Nanobody edits at the surface of YffB

A tyrosine on a beta strand, with an acidic loop nearby, marks this site on the target, protein YffB from Pseudomonadota. Structures and outcomes here are computed rather than measured, so every verdict on binding is a prediction drawn from a modeled interface.

Target sequence: MIRIYGIRNCDSMKKAFAWLDAHDVTYEFHDYKKHGIEPATLTRWLTRAARSELINTRGTTWRKLNDTDKTIDNDADAVALMAAHPSLIKRPVIDTEEGVLLVGFDAARYATALRGGQGE

Starting nanobody: EVQLLESGGGLVQPGGSLRLSCAASGFRVSKYIMSWVRQAPGKGPEWVSGITLGEGKTYYADSVQGRFTISRDNSKNTLYLQMNSLRAEDTAVYYCARFKQIYSGGEFPLDAIRSRGQGTLVTVSS

The predicted pose of the binder on its target:
């Protein structure tokens, strides 16, 4: 099963959904706003991606954080921050049972990583 | 071409049982999210049950939990719905559906139906 994470009404999410639909790729969608995100999931992602690849520091949520919250010294700090403020997490994120992690929408990367990407 | 053919509907008394079948062609049921959806006369469609690809995790609407069982036979490329303890409110046309996606928590959005069959009528009446 391919899992796609994000926020439903975002341009990059719409592009990702359109790509998956056009290529007949079946998926489970996890909406950060509806379900939050489990710290264990974020911890697992950080074994495969850098903190800077997952955390969006260019948006209004980041700008509204106090200085203590913006100080990220380790992965545990990053997990706590993202779990408390899921809107900071970049989107979409694709996580497959085969261990593929894709952050952000990129049609070429999707084609390379998800070719024949329906789960067995 | 993708085809879904439902069968096994009919007239049954309250408390009775039926088993619905859905023969699929053009794809493998084991590789897709499959569901039963029903539509009672004069009402909108209602999701009944679903099964995911791979290990086949199953989900049920509250109204049928404990009475209905979804299953598949991968060798026959067929989806089933065993319906027990049938009630008058179960009267509907039952459709086999292939979903393009689900939401976390086992939510099957009806606008995610990619294909469905013509349906089979189940009538529960004294």
């Amino acid at each position: 099963m391919i899992r796609i994470y994000g926020i439903r009404n975002c341009d990059s999410m719409k592009k990702a959904f359109a790509w998956l639909d056009a290529h007949d790729v079946t998926y489970e969608f996890h909406d950060y706003k509806k379900h939050g995100i489990e710290p264990a999931t974020l911890t697992r992602w950080l074994t495969r991606a850098a903190r800077s690849e997952l955390i969006n520091t260019r948006g209004t949520t980041w700008r509204k954080l106090n200085d203590t919250d913006k100080t990220i010294d380790n992965d545990a700090d990053a997990v706590a921050l993202m779990a408390a403020h899921p809107s900071l997490i970049k989107r979409p994120v694709i996580d497959t049972e085969e261990g593929v992690l894709l952050v952000g929408f990129d049609a070429a990367r999707y084609a390379t990583a998800l070719r024949g990407g329906q789960g067995e | 071409e993708v085809q879904l053919l439902e069968s096994g509907g009919g007239l049954v008394q309250p408390g009775g049982s039926l088993r619905l079948s859905c023969a699929a062609s053009g794809f493998r049921v084991s590789k897709y999210i499959m569901s039963w959806v029903r539509q009672a006369p004069g009402k909108g469609p209602e999701w009944v049950s679903g099964i995911t690809l791979g290990e086949g995790k199953t989900y049920y609407a509250d109204s049928v939990q404990g009475r209905f069982t979804i299953s598949r036979d991968n060798s026959k490329n067929t989806l089933y719905l065993q319906m027990n303890s049938l009630r008058a409110e179960d009267t509907a046309v039952y459709y086999c559906a292939r979903f393009k996606q689900i939401y976390s928590g086992g939510e099957f959005p009806l606008d995610a139906i990619r294909s469905r069959g013509q349906g089979t009528l189940v009538t529960v009446s004294s």

Each mutant is compared with the parent sequence, the best design so far, which is replaced only where stated. Residues belong to the nanobody unless assigned to the target, and numbering is sequential along each chain.

1. Problem: Ile102 in CDR3 pairs its backbone with target Tyr27 and Phe29 and rests against target Glu28. What does tyrosine in place of Ile102 do? Solution: The mutant ranks lower. Its pose is uncertain, but a broad, rigid ring may fit poorly beside the paired strands.

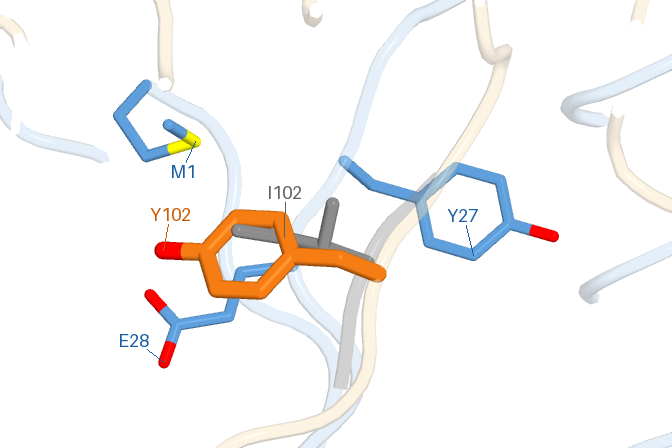
Tyrosine (orange) in place of Ile102 (gray), with target Met1, Tyr27 and Glu28 (blue). The close-ups each come from a single predicted structure, whose polar contacts are dashed; a bond that most other predictions lack is treated as absent in the text.

2. Problem: Lys100 in CDR3 forms a salt bridge with target Asp21 and a backbone hydrogen bond with target Tyr27. How does arginine in place of Lys100 fare? Solution: It ranks about the same. The backbone bond disappears but the salt bridge persists, suggesting that either positive side chain serves.

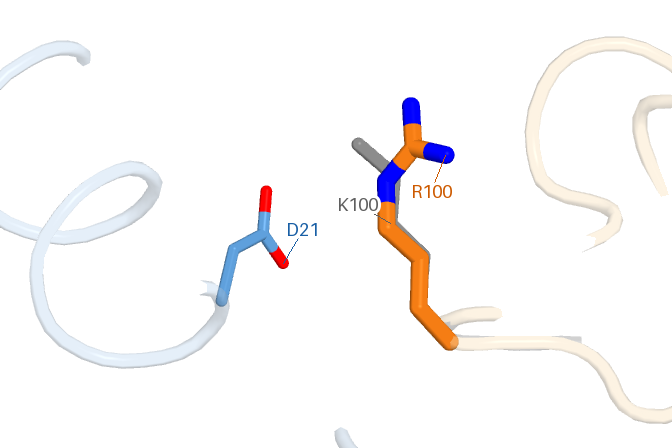
Arginine in place of Lys100, with target Asp21.

3. Problem: Gln101 in CDR3 lies against target Tyr27. What follows from arginine in place of Gln101? Solution: The edit is predicted to improve binding and joins the parent sequence. Arginine touches the same ring, perhaps covering it better. Elsewhere, Arg98 loses its salt bridge to target Asp24 and Tyr103 its hydrogen bond to target Arg8, so contacts alone do not explain the gain.

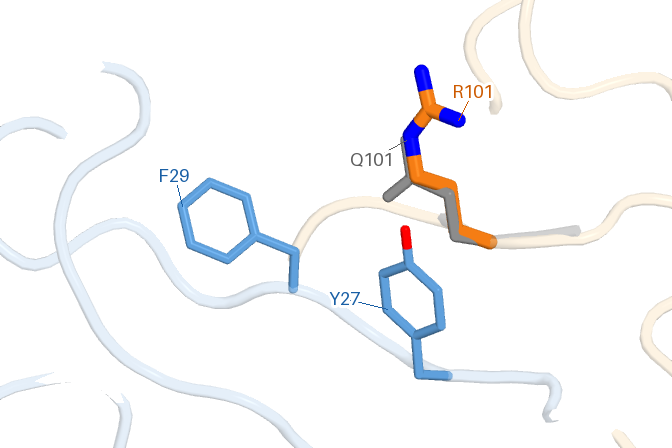
Arginine in place of Gln101, with target Tyr27 and Phe29.

4. Problem: Arg114 in CDR3 makes a salt bridge with target Asp24 and hydrogen-bonds to the backbone of target Asp21. What about phenylalanine in place of Arg114? Solution: This mutant ranks far lower. No reliable pose emerges; probably an uncharged ring with no hydrogen-bond donor cannot satisfy this acidic patch.

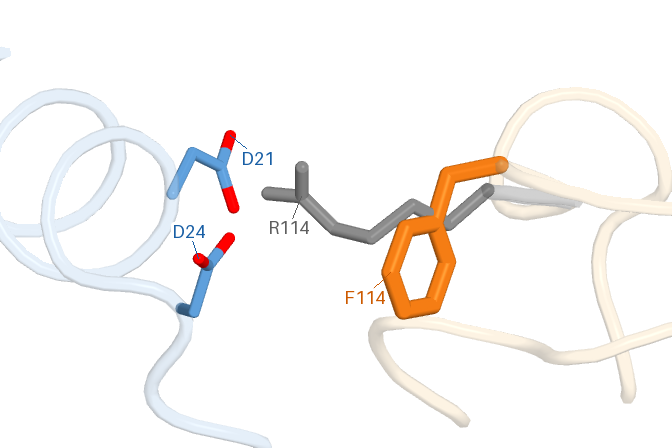
Phenylalanine in place of Arg114, with target Asp21 and Asp24.

5. Problem: Leu53 in CDR2 touches target Met1. How does proline in place of Leu53 compare? Solution: It ranks higher and is carried forward. Proline keeps that contact, Arg98 regains its salt bridge to target Asp24, and Ser104 adds a hydrogen bond to the backbone of target Phe29. The constrained ring may steady CDR2 in a useful shape.

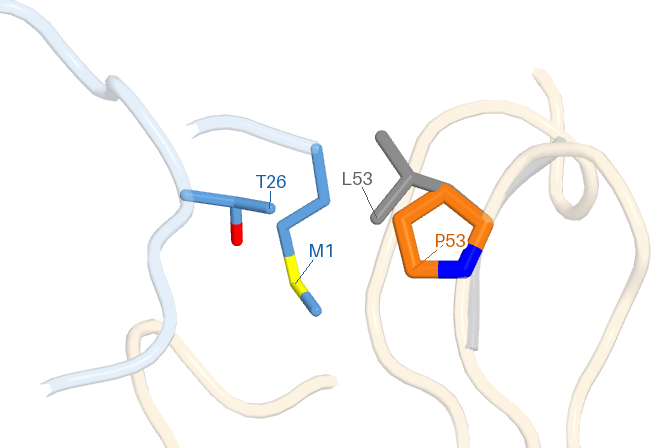
Proline in place of Leu53, with target Met1 and Thr26.

6. Problem: Ile33 in CDR1 sits against target Met1 and Thr26. What happens with methionine in place of Ile33? Solution: The edit is predicted to impair binding. Methionine keeps those neighbors and also reaches target Tyr27, so lost contact is no explanation. A stiffer, branched side chain may fit better.

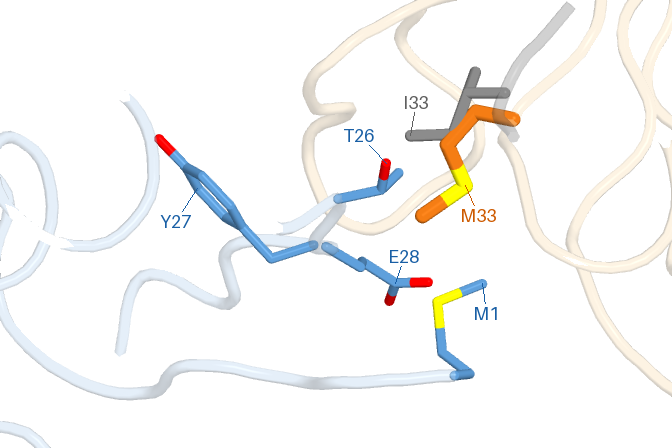
Methionine in place of Ile33, with target Met1, Thr26 and Tyr27.

7. Problem: Ser104 in CDR3 hydrogen-bonds, through side chain and backbone, to target Glu28, Phe29, His30 and His35. Where does asparagine in place of Ser104 rank? Solution: Lower than the parent sequence. Asparagine retains backbone pairing with target Phe29 and the bond to target His30, but loses the other hydrogen bonds. Serine's compact hydroxyl probably suits this polar niche better than a longer amide.

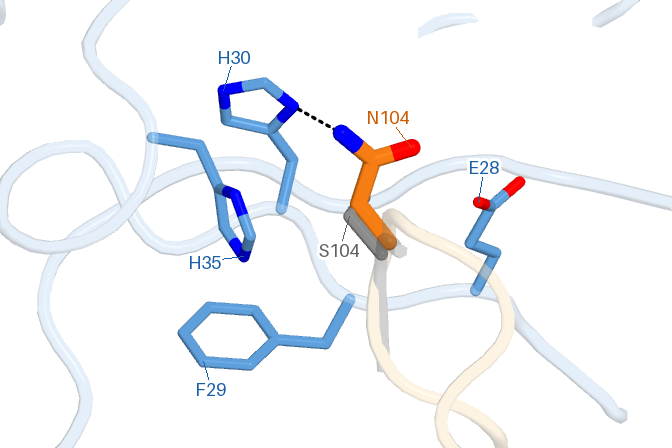
Asparagine in place of Ser104, with target Glu28, Phe29, His30 and His35.

8. Problem: Glu55 in CDR2 has no lasting target contact, while Arg101 touches target Tyr27. What comes of arginine in place of Glu55 together with tryptophan in place of Arg101? Solution: The mutant ranks higher, and both edits enter the parent sequence. Arg55 finds no regular partner, whereas Trp101 spreads across target Arg8, Tyr27 and Phe29. Tyr32, Tyr103 and Ser104 gain packing; Lys100 lets go of target Asp21, and Ile102 of target Glu28. The broad indole plausibly suits this aromatic surface, but the edits' contributions cannot be separated.

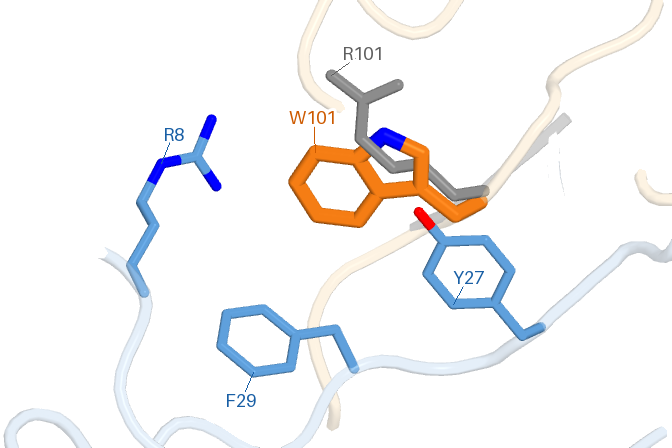
Tryptophan in place of Arg101, with target Arg8, Tyr27 and Phe29.

9. Problem: Trp101 now covers target Arg8, Tyr27 and Phe29. What does glutamate in place of Trp101 do? Solution: It is predicted to impair binding severely. The complex cannot be modeled with confidence, but glutamate likely sacrifices aromatic packing and brings a negative charge to an already acidic site.

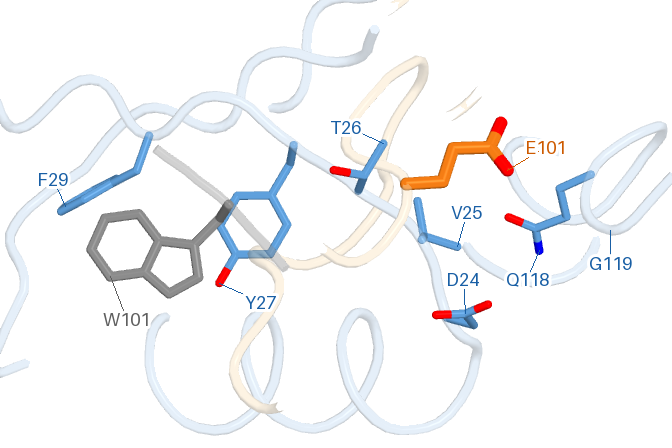
Glutamate in place of Trp101, overlaid on the parent's pose, with target Asp24, Tyr27 and Phe29.

10. Problem: The nanobody's Phe27, in CDR1, makes no consistent target contact. How does tryptophan in place of Phe27 fare? Solution: The ranking hardly moves. Tryptophan also stays out of regular contact, so its larger ring presumably adds little.

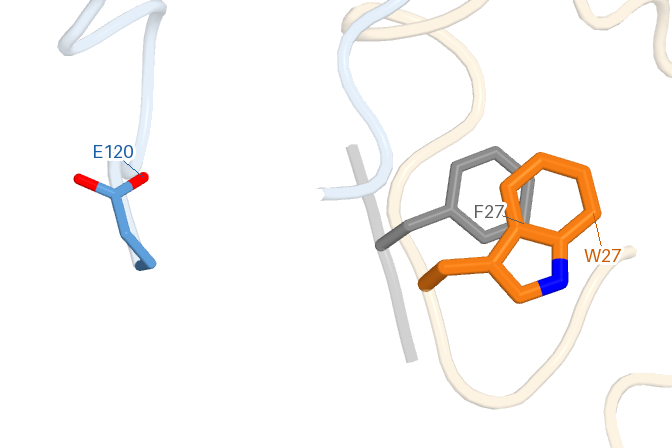
Tryptophan in place of Phe27, with target Glu120.

11. Problem: Tyr32 in CDR1 hydrogen-bonds to target Asp24 and touches target Thr26, while the Lys100 backbone bonds to target Thr26 and Tyr27. What about arginine in place of both Tyr32 and Lys100? Solution: Predicted binding is essentially unchanged. Arg32 forms a salt bridge with target Asp24, and Arg100 with target Asp21. These gains may be offset by loss of the earlier hydrogen bonds and packing, and of a salt bridge from Arg114 to target Asp21.

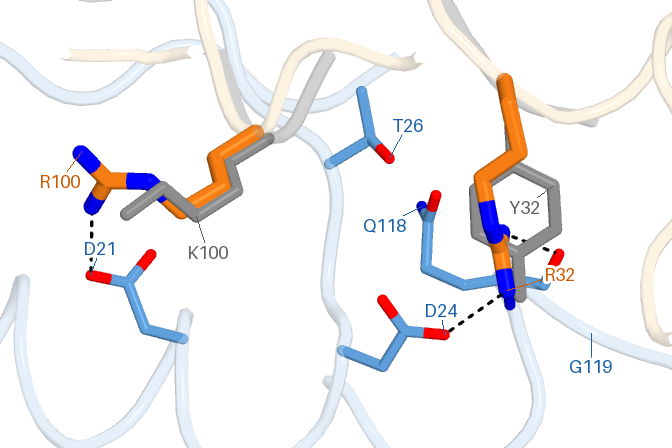
Arginine in place of Tyr32 and Lys100, with target Asp21, Asp24 and Thr26.

12. Problem: Ile102 still pairs its backbone with target Tyr27 and Phe29. How does methionine in place of Ile102 compare? Solution: The two rank about level. Methionine preserves the pairing and touches target Met1 and Glu28, while Tyr32 slips off target Thr26. Its flexible chain may fit where tyrosine's ring does not.

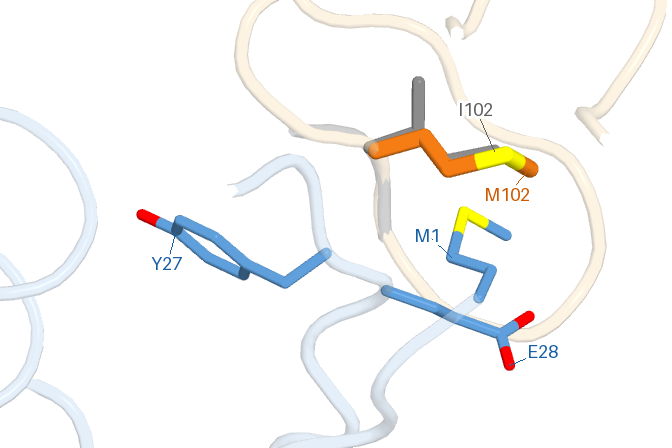
Methionine in place of Ile102, with target Met1, Tyr27 and Glu28.

13. Problem: Ile102 and Ser104 both pair with the target strand, and Ser104 also contacts target Glu28, His30 and His35. What follows from proline in place of Ile102 with glycine in place of Ser104? Solution: The mutant ranks much lower. Its placement is unresolved, and either edit could be responsible: proline lacks the backbone NH used in strand pairing, while glycine removes the hydroxyl and adds flexibility.

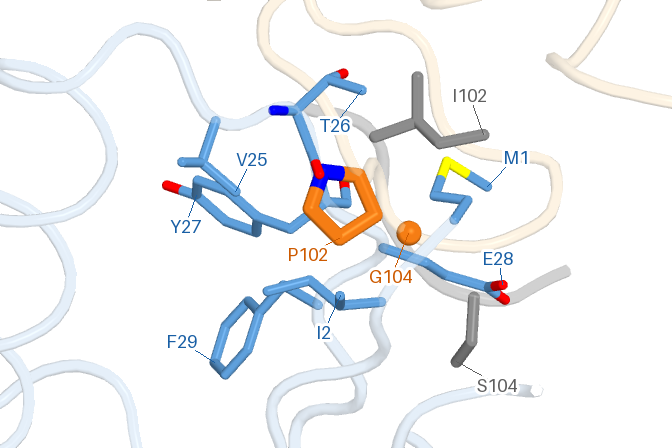
Proline in place of Ile102 and glycine in place of Ser104, overlaid on the parent's pose, with target Tyr27, Glu28 and Phe29.

14. Problem: Lys31 in CDR1 grazes target Thr26. What happens with arginine in place of Lys31? Solution: Predicted binding holds roughly steady. Arginine's contact is just as light, suggesting a peripheral position. Tyr32 loses its packing against target Thr26, and Tyr103 its hydrogen bond to target Arg8, without evident cost.

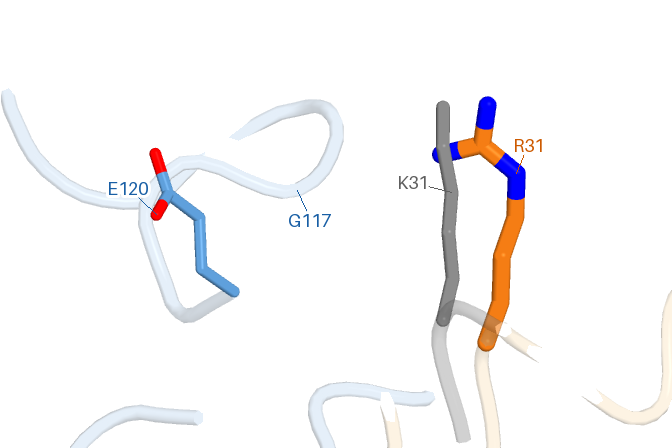
Arginine in place of Lys31, with target Gly117 and Glu120.

15. Problem: Trp101 rests on target Arg8, Tyr27 and Phe29. Where does glycine in place of Trp101 rank? Solution: Far lower than the parent sequence. Glycine only brushes target Tyr27, and neighboring contacts shift; even a restored salt bridge from Lys100 to target Asp21 does not compensate. Lost indole packing is the likely cause, perhaps compounded by a looser backbone.

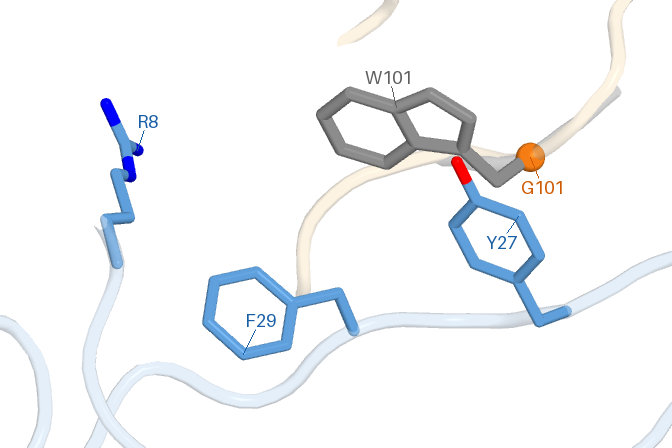
Glycine in place of Trp101, with target Arg8, Tyr27 and Phe29.

The best design is mutant 8, with proline in place of Leu53, arginine in place of Glu55 and tryptophan in place of Gln101. It ranks far higher than the start, and its interface is confidently modeled.

Final sequence: EVQLLESGGGLVQPGGSLRLSCAASGFRVSKYIMSWVRQAPGKGPEWVSGITPGRGKTYYADSVQGRFTISRDNSKNTLYLQMNSLRAEDTAVYYCARFKWIYSGGEFPLDAIRSRGQGTLVTVSS

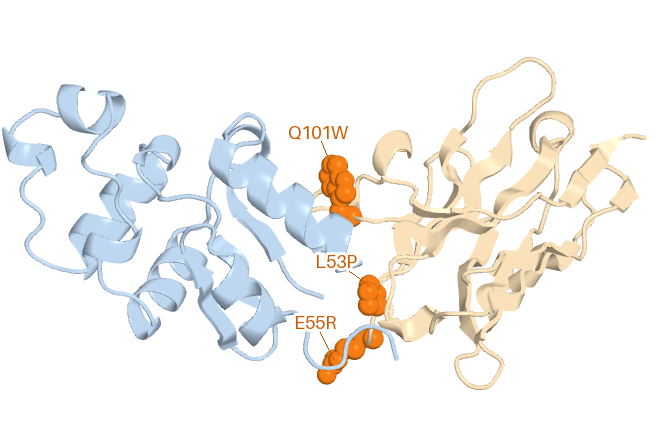
The final complex, with the target pale blue, the nanobody pale orange and side chains that differ from the start as orange spheres.

Against this target, the predictions favor a CDR3 whose backbone, at positions 100, 102 and 104, pairs with target Tyr27 and Phe29. They favor tryptophan at 101 over the aromatic patch, isoleucine or methionine at 102, and a small hydroxyl at 104. Arg114, alongside Arg98, supplies positive charge for the target's aspartates, while compact, nonpolar Ile33 and Pro53 meet target Met1. Nanobody positions 27, 31, 32 and 100 tolerate the edits tried, and the separate value of Arg55 is unknown. The predictions argue against glutamate or glycine at 101, phenylalanine at 114, tyrosine at 102, asparagine at 104, methionine at 33, and proline at 102 combined with glycine at 104.